The target is tRNA pseudouridine(55) synthase from Mesangiospermae.

Target sequence: MVKGYTGVFRIGEATSTWDADSPIIQREPWEHIKDEDIKKGAASFCGEIWQVPPMFSAIKVGGEKMYEKARRGETVELSPRRISIFRFDIERSLEDRQNLIFRVTCSKGTYIRSLCADLGKALGSCAHLTALRRDLIGKYSVDDAWDFQELQEQITKSYF

Starting minibinder: SEYEEEIRAFENEIKRLAKKMKSLRKQLQEAPDSDEKERAKIRRDMDMVRLQMLEYAAMIKAIRKAMAQ

The predicted pose of the binder on its target:
Amino acid sequence: MVKGYTGVFRIGEATSTWDADSPIIQREPWEHIKDEDIKKGAASFCGEIWQVPPMFSAIKVGGEKMYEKARRGETVELSPRRISIFRFDIERSLEDRQNLIFRVTCSKGTYIRSLCADLGKALGSCAHLTALRRDLIGKYSVDDAWDFQELQEQITKSYF
Amino acid sequence: SEYEEEIRAFENEIKRLAKKMKSLRKQLQEAPDSDEKERAKIRRDMDMVRLQMLEYAAMIKAIRKAMAQ
């Protein structure tokens, strides 16, 4: 089953949950990361890859869900799981260059928090997920309409 | 037309979200640099508004493409 998501992640900052539900615990330089690095990095995750699930997940280890262990301050090493990334489009936000806007289509069982953290590491920095939306299923196809640069420019010109 | 009514509805939502974005930008400018938790919350809200605006803009573009067929 294929799932689609659109979201934002922030490079140079990481959290323990790999999303914005927890405080920033790590900061890394990010200004050296160029747009071509971001596109090459995202492309490297397309296909079948191995992904380590986030510690704050519903995955069971020893008969107990991982978020229960994390809440007690316990840690455990999680095994990588095989997932597929079919499409991973990404673009730097025109408003805040530390933010990357992405759209991804992927297999069931993919953790977008893990994908964001892994990309941040691949870029020589860190990252966490700040916003996530499951793609809407509507009566119109929007795949051809998603051009991040064009849409961001249109919104700025028309409404700001 | 039905297409034009749908476009107008999305445009009105983008206008509302743009006003919310302007308010959030002001809140971020006014938040103390030392208040990392408040600033992160404001940035998260801004990110969600930005995604909603992008989605609605993409829907308008798709509707206009459908109109041209």
């Amino acid at each position: 089953m294929v799932k689609g998501y659109t979201g934002v992640f922030r490079i140079g900052e990481a959290t323990s949950t790999w999303d914005a539900d927890s405080p920033i615990i790590q900061r890394e330089p990010w200004e050296h990361i160029k747009d071509e690095d971001i596109k090459k990095g995202a492309a490297s995750f397309c296909g079948e890859i191995w992904q380590v699930p986030p510690m704050f997940s519903a995955i069971k280890v020893g008969g107990e869900k991982m978020y229960e262990k994390a809440r007690r301050g316990e840690t455990v090493e999680l095994s990588p799981r095989r997932i597929s990334i079919f499409r991973f489009d990404i673009e730097r936000s025109l408003e805040d260059r530390q933010n990357l806007i992405f759209r991804v289509t992927c297999s069931k069982g993919t953790y977008i928090r893990s994908l964001c953290a892994d990309l941040g590491k691949a870029l020589g920095s860190c990252a966490h997920l700040t916003a996530l939306r499951r793609d809407l299923i509507g009566k119109y196809s929007v795949d051809d309409a998603w051009d991040f640069q064009e849409l961001q420019e249109q919104i700025t010109k028309s409404y700001f | 037309s039905e297409y034009e009514e749908e476009i107008r509805a999305f445009e009105n939502e983008i206008k509302r979200l743009a006003k919310k974005m302007k308010s959030l930008r002001k809140q971020l400018q006014e938040a103390p640099d030392s208040d990392e938790k408040e600033r992160a919350k404001i940035r998260r809200d801004m990110d969600m508004v930005r995604l909603q605006m992008l989605e609605y803009a993409a829907m308008i573009k798709a509707i206009r493409k459908a109109m041209a067929q």

All structures and binding outcomes here are computed predictions, with no experiment behind them.

## Mutant 1

Is predicted binding enhanced by R44Q and A58L? No, it is diminished, and the starting design remains the running best. There, R44 forms a salt bridge with the target's D21, and A58 rests against the target's W146. Glutamine removes a charge and leucine adds bulk. Either could be responsible, as the mutant cannot be placed reliably on the target.

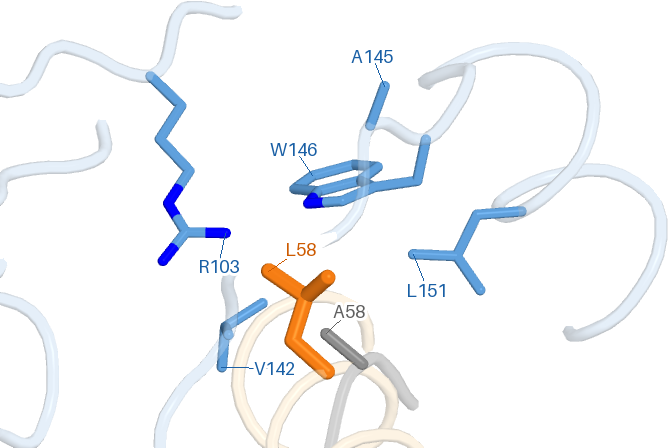
A58L, with the old side chain gray, the new one orange, and target residues including V142, W146 and L151 blue. These views use one predicted model apiece and draw its polar contacts as dashes; the text follows the consensus of the predictions, so the two can differ.

## Mutant 2

Does the mutant with D47E and A58K retain less predicted affinity than the running best? No, about the same, so it is not kept. D47 touches the target's V8 and hydrogen-bonds to its N99 and T130, whereas E47 reaches its S93 and I101. K58 lies against the target's V142, W146 and L151, near the like charge of its R87. The binder shifts, which may be how it accommodates lysine.

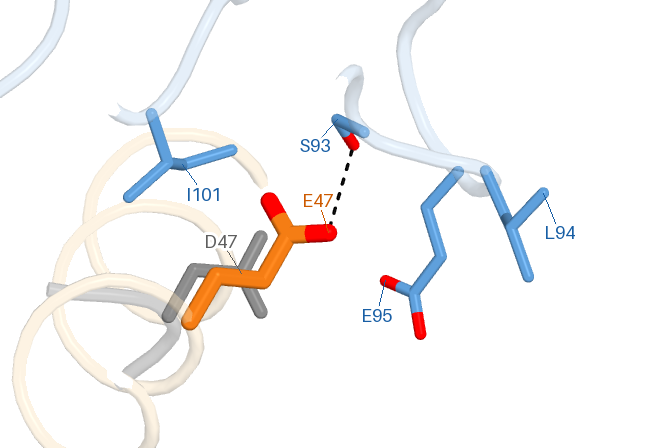
D47E near target S93 and I101, with the old binder laid onto the new pose.

## Mutant 3

Do K15I, A58D and A62Y push the computed affinity up or down? Far down. K15, A58 and A62 originally touch the target's Y159, W146 and V142, respectively, and the mutant finds no dependable placement. Burying an aspartate beside tryptophan is probably costly, and tyrosine may crowd a space that suits alanine.

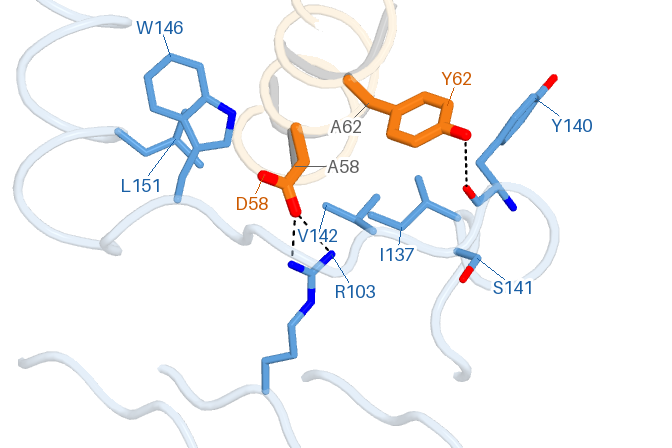
A58D and A62Y beside target Y140, V142 and W146.

## Mutant 4

Do A58M and R64T weaken or strengthen the binder's modelled grip? They weaken it, leaving the bound arrangement uncertain. R64 has no lasting contact with the target, so suspicion falls on fitting a long methionine where A58 meets the target's W146. Threonine is also a poorer helix former than arginine and may contribute.

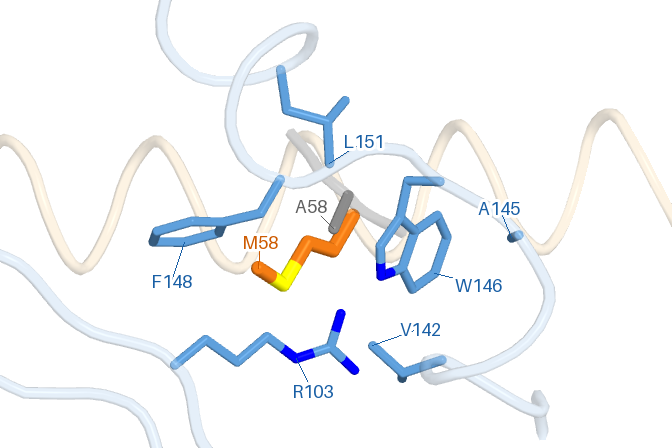
A58M among target V142, W146, F148 and L151.

## Mutant 5

Are R43E and K65N likely to hurt the interaction? Yes, they are predicted to hurt it. R43 sits near the target's positive R10, so glutamate looks attractive there, but asparagine gives up the salt bridge from K65 to the target's D144. That loss may outweigh any gain, though there is no trustworthy structure to check.

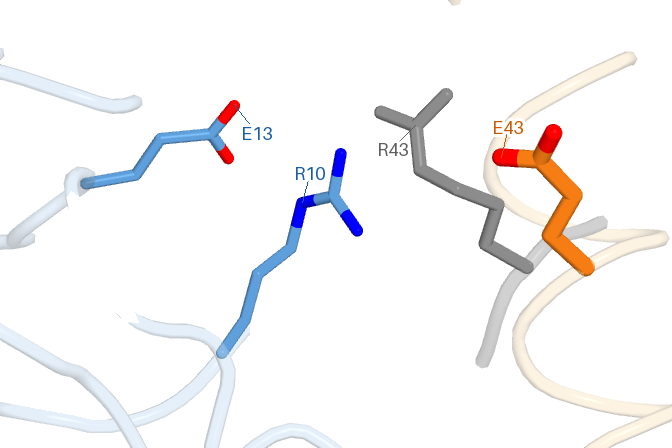
R43E near target R10 and E13.

## Mutant 6

Is modelled binding enhanced by R44K, R50E and L54K? No, it is greatly diminished, and no clear binding mode emerges. L54 nestles among the target's I101, W146, L151, Q152 and I155, a largely hydrophobic pocket that should resist a charged lysine. R50E also turns a salt bridge with the target's E95 into likely repulsion, while R44K preserves the charge facing its D21.

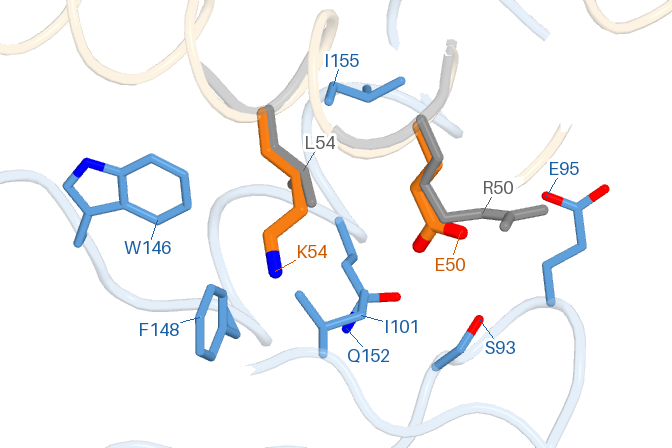
L54K and R50E near target E95, I101, W146 and I155, with the mutant laid onto the earlier design's pose.

## Mutant 7

Does the binder retain less predicted affinity with Y3G, K15M and A58G? Yes, it retains less, and its position becomes unclear. In the running best, Y3, K15 and A58 lean on the target's aromatic Y140, Y159 and W146, respectively. The glycines remove packing surface and may loosen both binder helices.

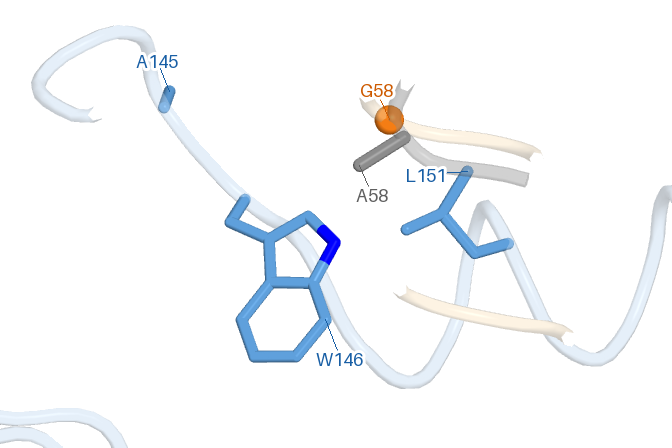
A58G beside target A145, W146 and L151.

## Mutant 8

Which way do I63L and K65Q push the expected affinity? Down. I63 touches the target's Y140 and K65 pairs with its D144, but the new contacts cannot be read reliably. Leucine changes shape while staying hydrophobic, and glutamine cannot form a salt bridge. As in mutant 5, the lost charge is a plausible cause, although it is not isolated.

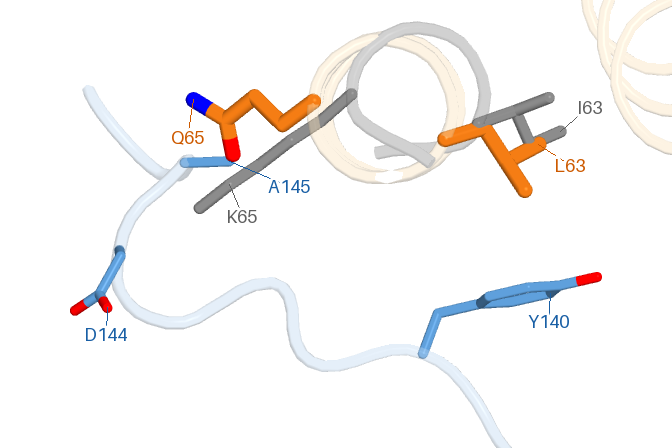
I63L and K65Q near target Y140, D144 and A145.

## Mutant 9

Do E6S, L54V and E55R weaken or strengthen the predicted grip? They weaken it severely, with no settled complex. E6 and E55 form salt bridges with the target's K139 and R133, respectively. Serine drops the first, and arginine replaces the second with like charges. Valine probably also underfills the hydrophobic pocket that L54 occupies.

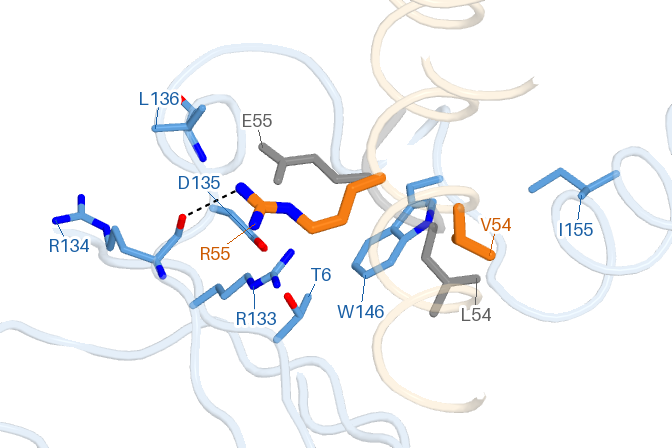
L54V and E55R among target R133, L136, W146 and I155.

## Mutant 10

Would you expect R25Y and D47F to hurt the interaction? Yes, the predicted harm is large. Tyrosine forfeits the salt bridge from R25 to the target's E95. Phenylalanine cannot reproduce the hydrogen bonds from D47 to the target's N99 and T130, and may be too bulky for that polar spot. Where the mutant sits is unresolved.

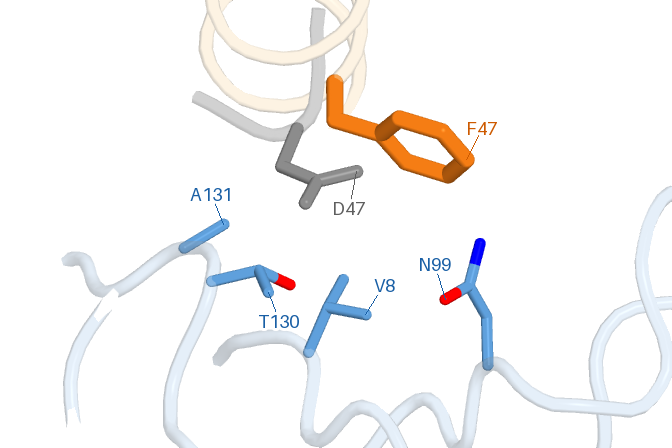
D47F beside target V8, N99, T130 and A131.

## Mutant 11

Is computed binding enhanced by I14L and L51M? Yes, and this mutant becomes the running best. L14 still touches the target's Y159, while M51 keeps its T6, G7, A131 and R133 but leaves V8.

Elsewhere, binder R43 and M46 gain packing with target D96 and E95, and binder D47 hydrogen-bonds to target S93. Binder R25 loses target E95 and F160, and binder E6 stops packing against target Y140. The benefit may come from this resettling, and neither replacement can claim it alone.

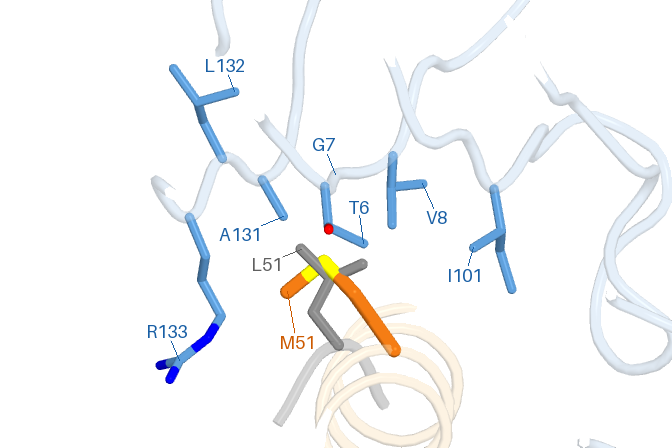
L51M among target T6, G7, V8, A131 and R133.

## Mutant 12

Do L14I, M51I and L54M leave less predicted affinity than the running best has? No, about the same, and they are not carried forward. I14 keeps the target's Y159, and I51 loses its A131. M54 stays against the target's W146, F148 and I155, exchanging L151 for I101 and Q152. The pocket thus seems to tolerate another long hydrophobic side chain.

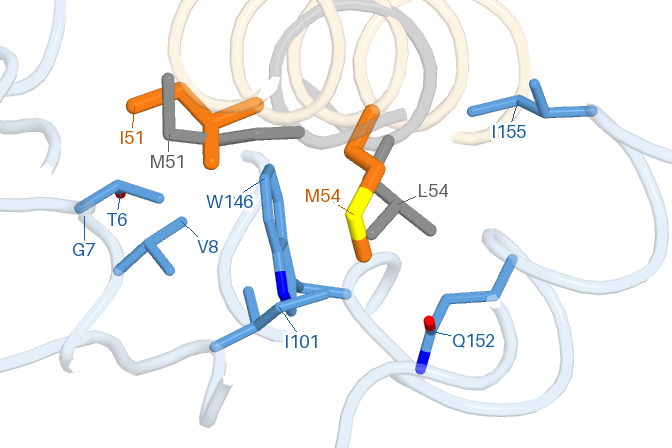
L54M and M51I near target T6, G7, I101, W146 and I155.

## Mutant 13

Do M21L and A58K move the modelled affinity up or down? Sharply down, with no convincing placement. M21 touches the target's F160, and A58 is enclosed by its V142, W146 and L151. Lysine is tolerated in mutant 2, alongside D47E and a shifted binder, so either its effect depends on context or M21L does the damage.

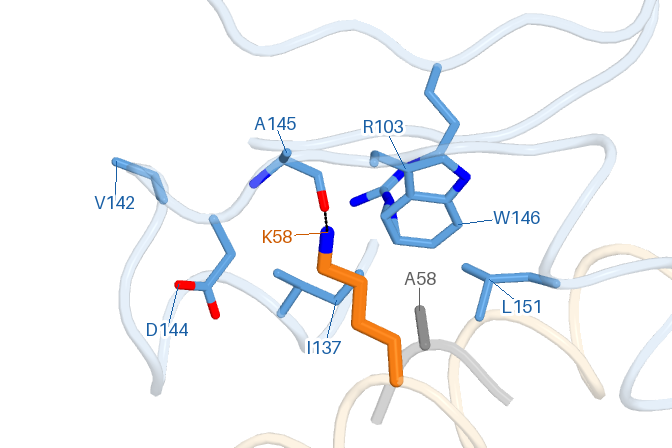
A58K among target V142, W146 and L151.

## Mutant 14

Is the predicted grip weaker or stronger with K15R and A58S? Much weaker. K15 lies against the target's Y159, and arginine keeps its charge. Serine brings a hydroxyl to the hydrophobic patch around A58, where it may lack a partner. Without a reliable complex, the contacts do not explain so large a loss.

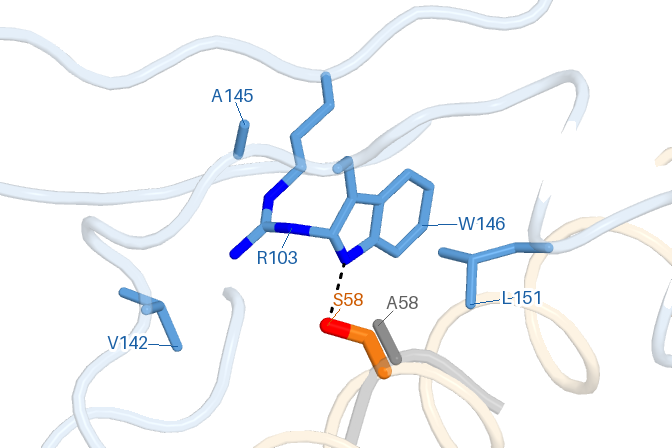
A58S beside target V142, W146 and L151.

## Mutant 15

Are Y56L and K61M likely to hurt the interaction? Yes, the prediction worsens. Y56 rests on the target's L136, whereas L56 makes no persistent contact. K61 touches the target's A145 and forms a salt bridge with its E150, but uncharged M61 only grazes that area. Both replacements appear to surrender useful contacts.

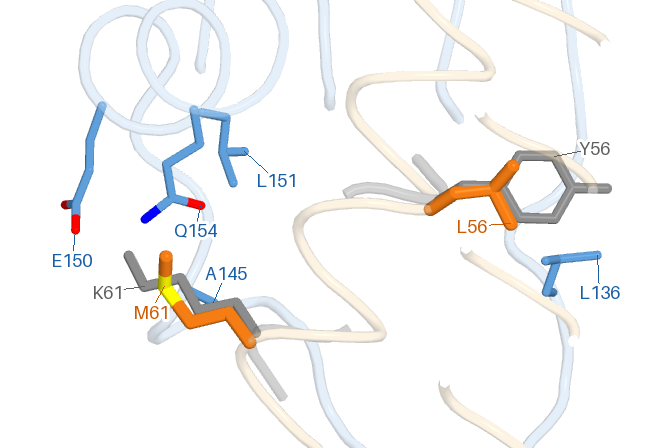
K61M and Y56L near target L136, A145 and E150.

## Mutant 16

Is predicted binding enhanced by M51L and Q52E? Yes, greatly, making this the new running best. The restored L51 keeps the target's T6 and G7 and trades its A131 and R133 for I101. E52 lies against the target's R133, as glutamine did, and its negative charge may suit that neighbour, although no salt bridge appears.

Binder R25 also regains its salt bridge with target E95, and binder R44 and M48 reach target A131 and G7, while binder A66 slips off target Y140. Since the starting design already has L51, Q52E is the tempting explanation, but it is never tested alone.

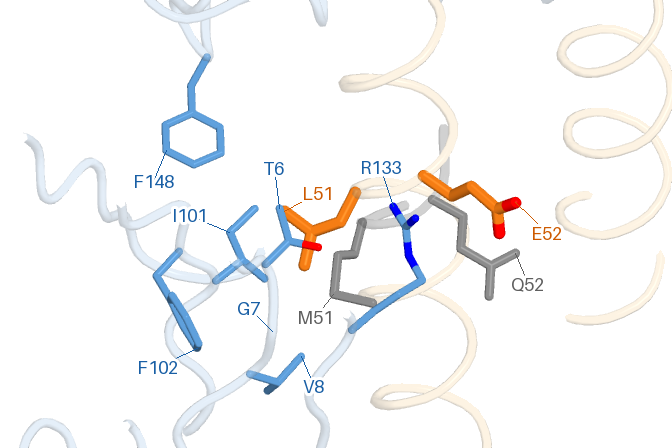
M51L and Q52E among target T6, G7, I101 and R133.

## Mutant 17

Does the mutant with Q27K, A40Q and A66K retain less computed affinity? No, it holds more and becomes the running best. A40 hardly reaches the target's R10, whereas the longer, polar Q40 lies against it. Neither lysine holds a steady contact, so any effect they have is presumably indirect.

Binder F10 and M59 gain target Y140 and I137, while binder E52 and L54 lose target R133 and Q52. Direct contact from E52 to that arginine therefore seems dispensable.

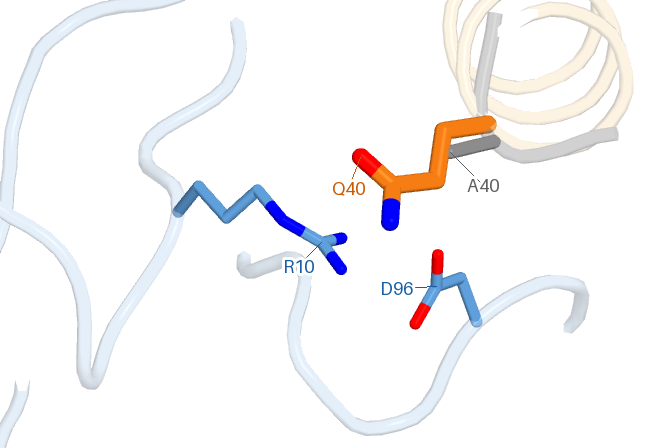
A40Q near target R10 and D96.

## Mutant 18

Do E6L, Y56N and K65Y push the predicted affinity up or down? Far down. E6 forms a salt bridge with the target's K139 and a hydrogen bond to its Y140, whereas L6 merely touches that tyrosine. N56 lets go of the target's L136, and Y65 abandons the salt bridge to its D144. New packing elsewhere, by binder M48 and M59, apparently cannot offset these losses.

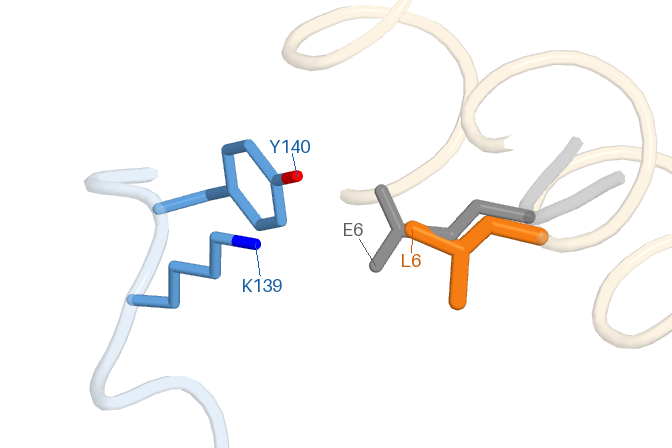
E6L beside target K139 and Y140.

## What the target wants

The best design overall is mutant 17, predicted to bind far better than the start. It carries I14L, Q27K, A40Q, Q52E and A66K.

Final sequence: SEYEEEIRAFENELKRLAKKMKSLRKKLQEAPDSDEKERQKIRRDMDMVRLEMLEYAAMIKAIRKKMAQ

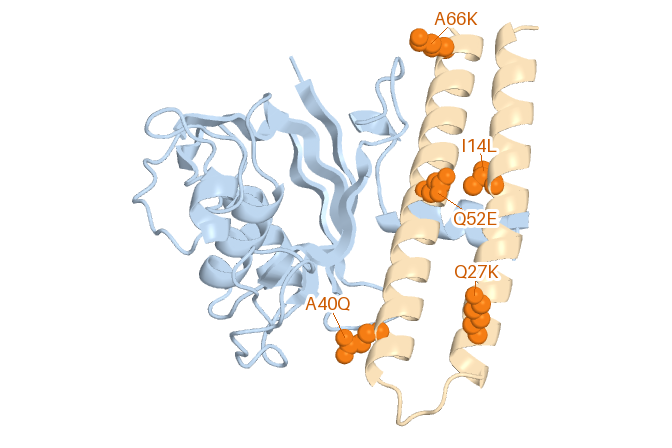
The final complex, with the target pale blue, the binder pale orange, and side chains that differ from the start as orange spheres.

The predictions favor a hydrophobic centre on the binder's second helix. L51 covers the target's T6, G7 and I101, and L54 fills the pocket of its W146, F148, L151 and I155. Methionine appears tolerable at both positions. Alanine is the safest choice at binder position 58, where no mutant carrying a replacement improves. On the first helix, L14, A18 and M21 supply nonpolar surface for the target's Y159 and F160.

Around this centre, the predictions favor complementary charges. Binder E6 and E55 pair with target K139 and R133, while binder R25, R43, R50, K61 and K65 pair with target E95, D96, E91, E150 and D144, respectively. The best design also has a hydrogen-bonding acid at binder position 47, Y56 and E52 against target L136, and Q40 reaching target R10.

The predictions disfavor mutants that remove or reverse those paired charges, shorten or charge binder position 54, or put an aromatic ring at binder position 47. Because every mutant combines replacements, each of these single-position preferences remains an inference.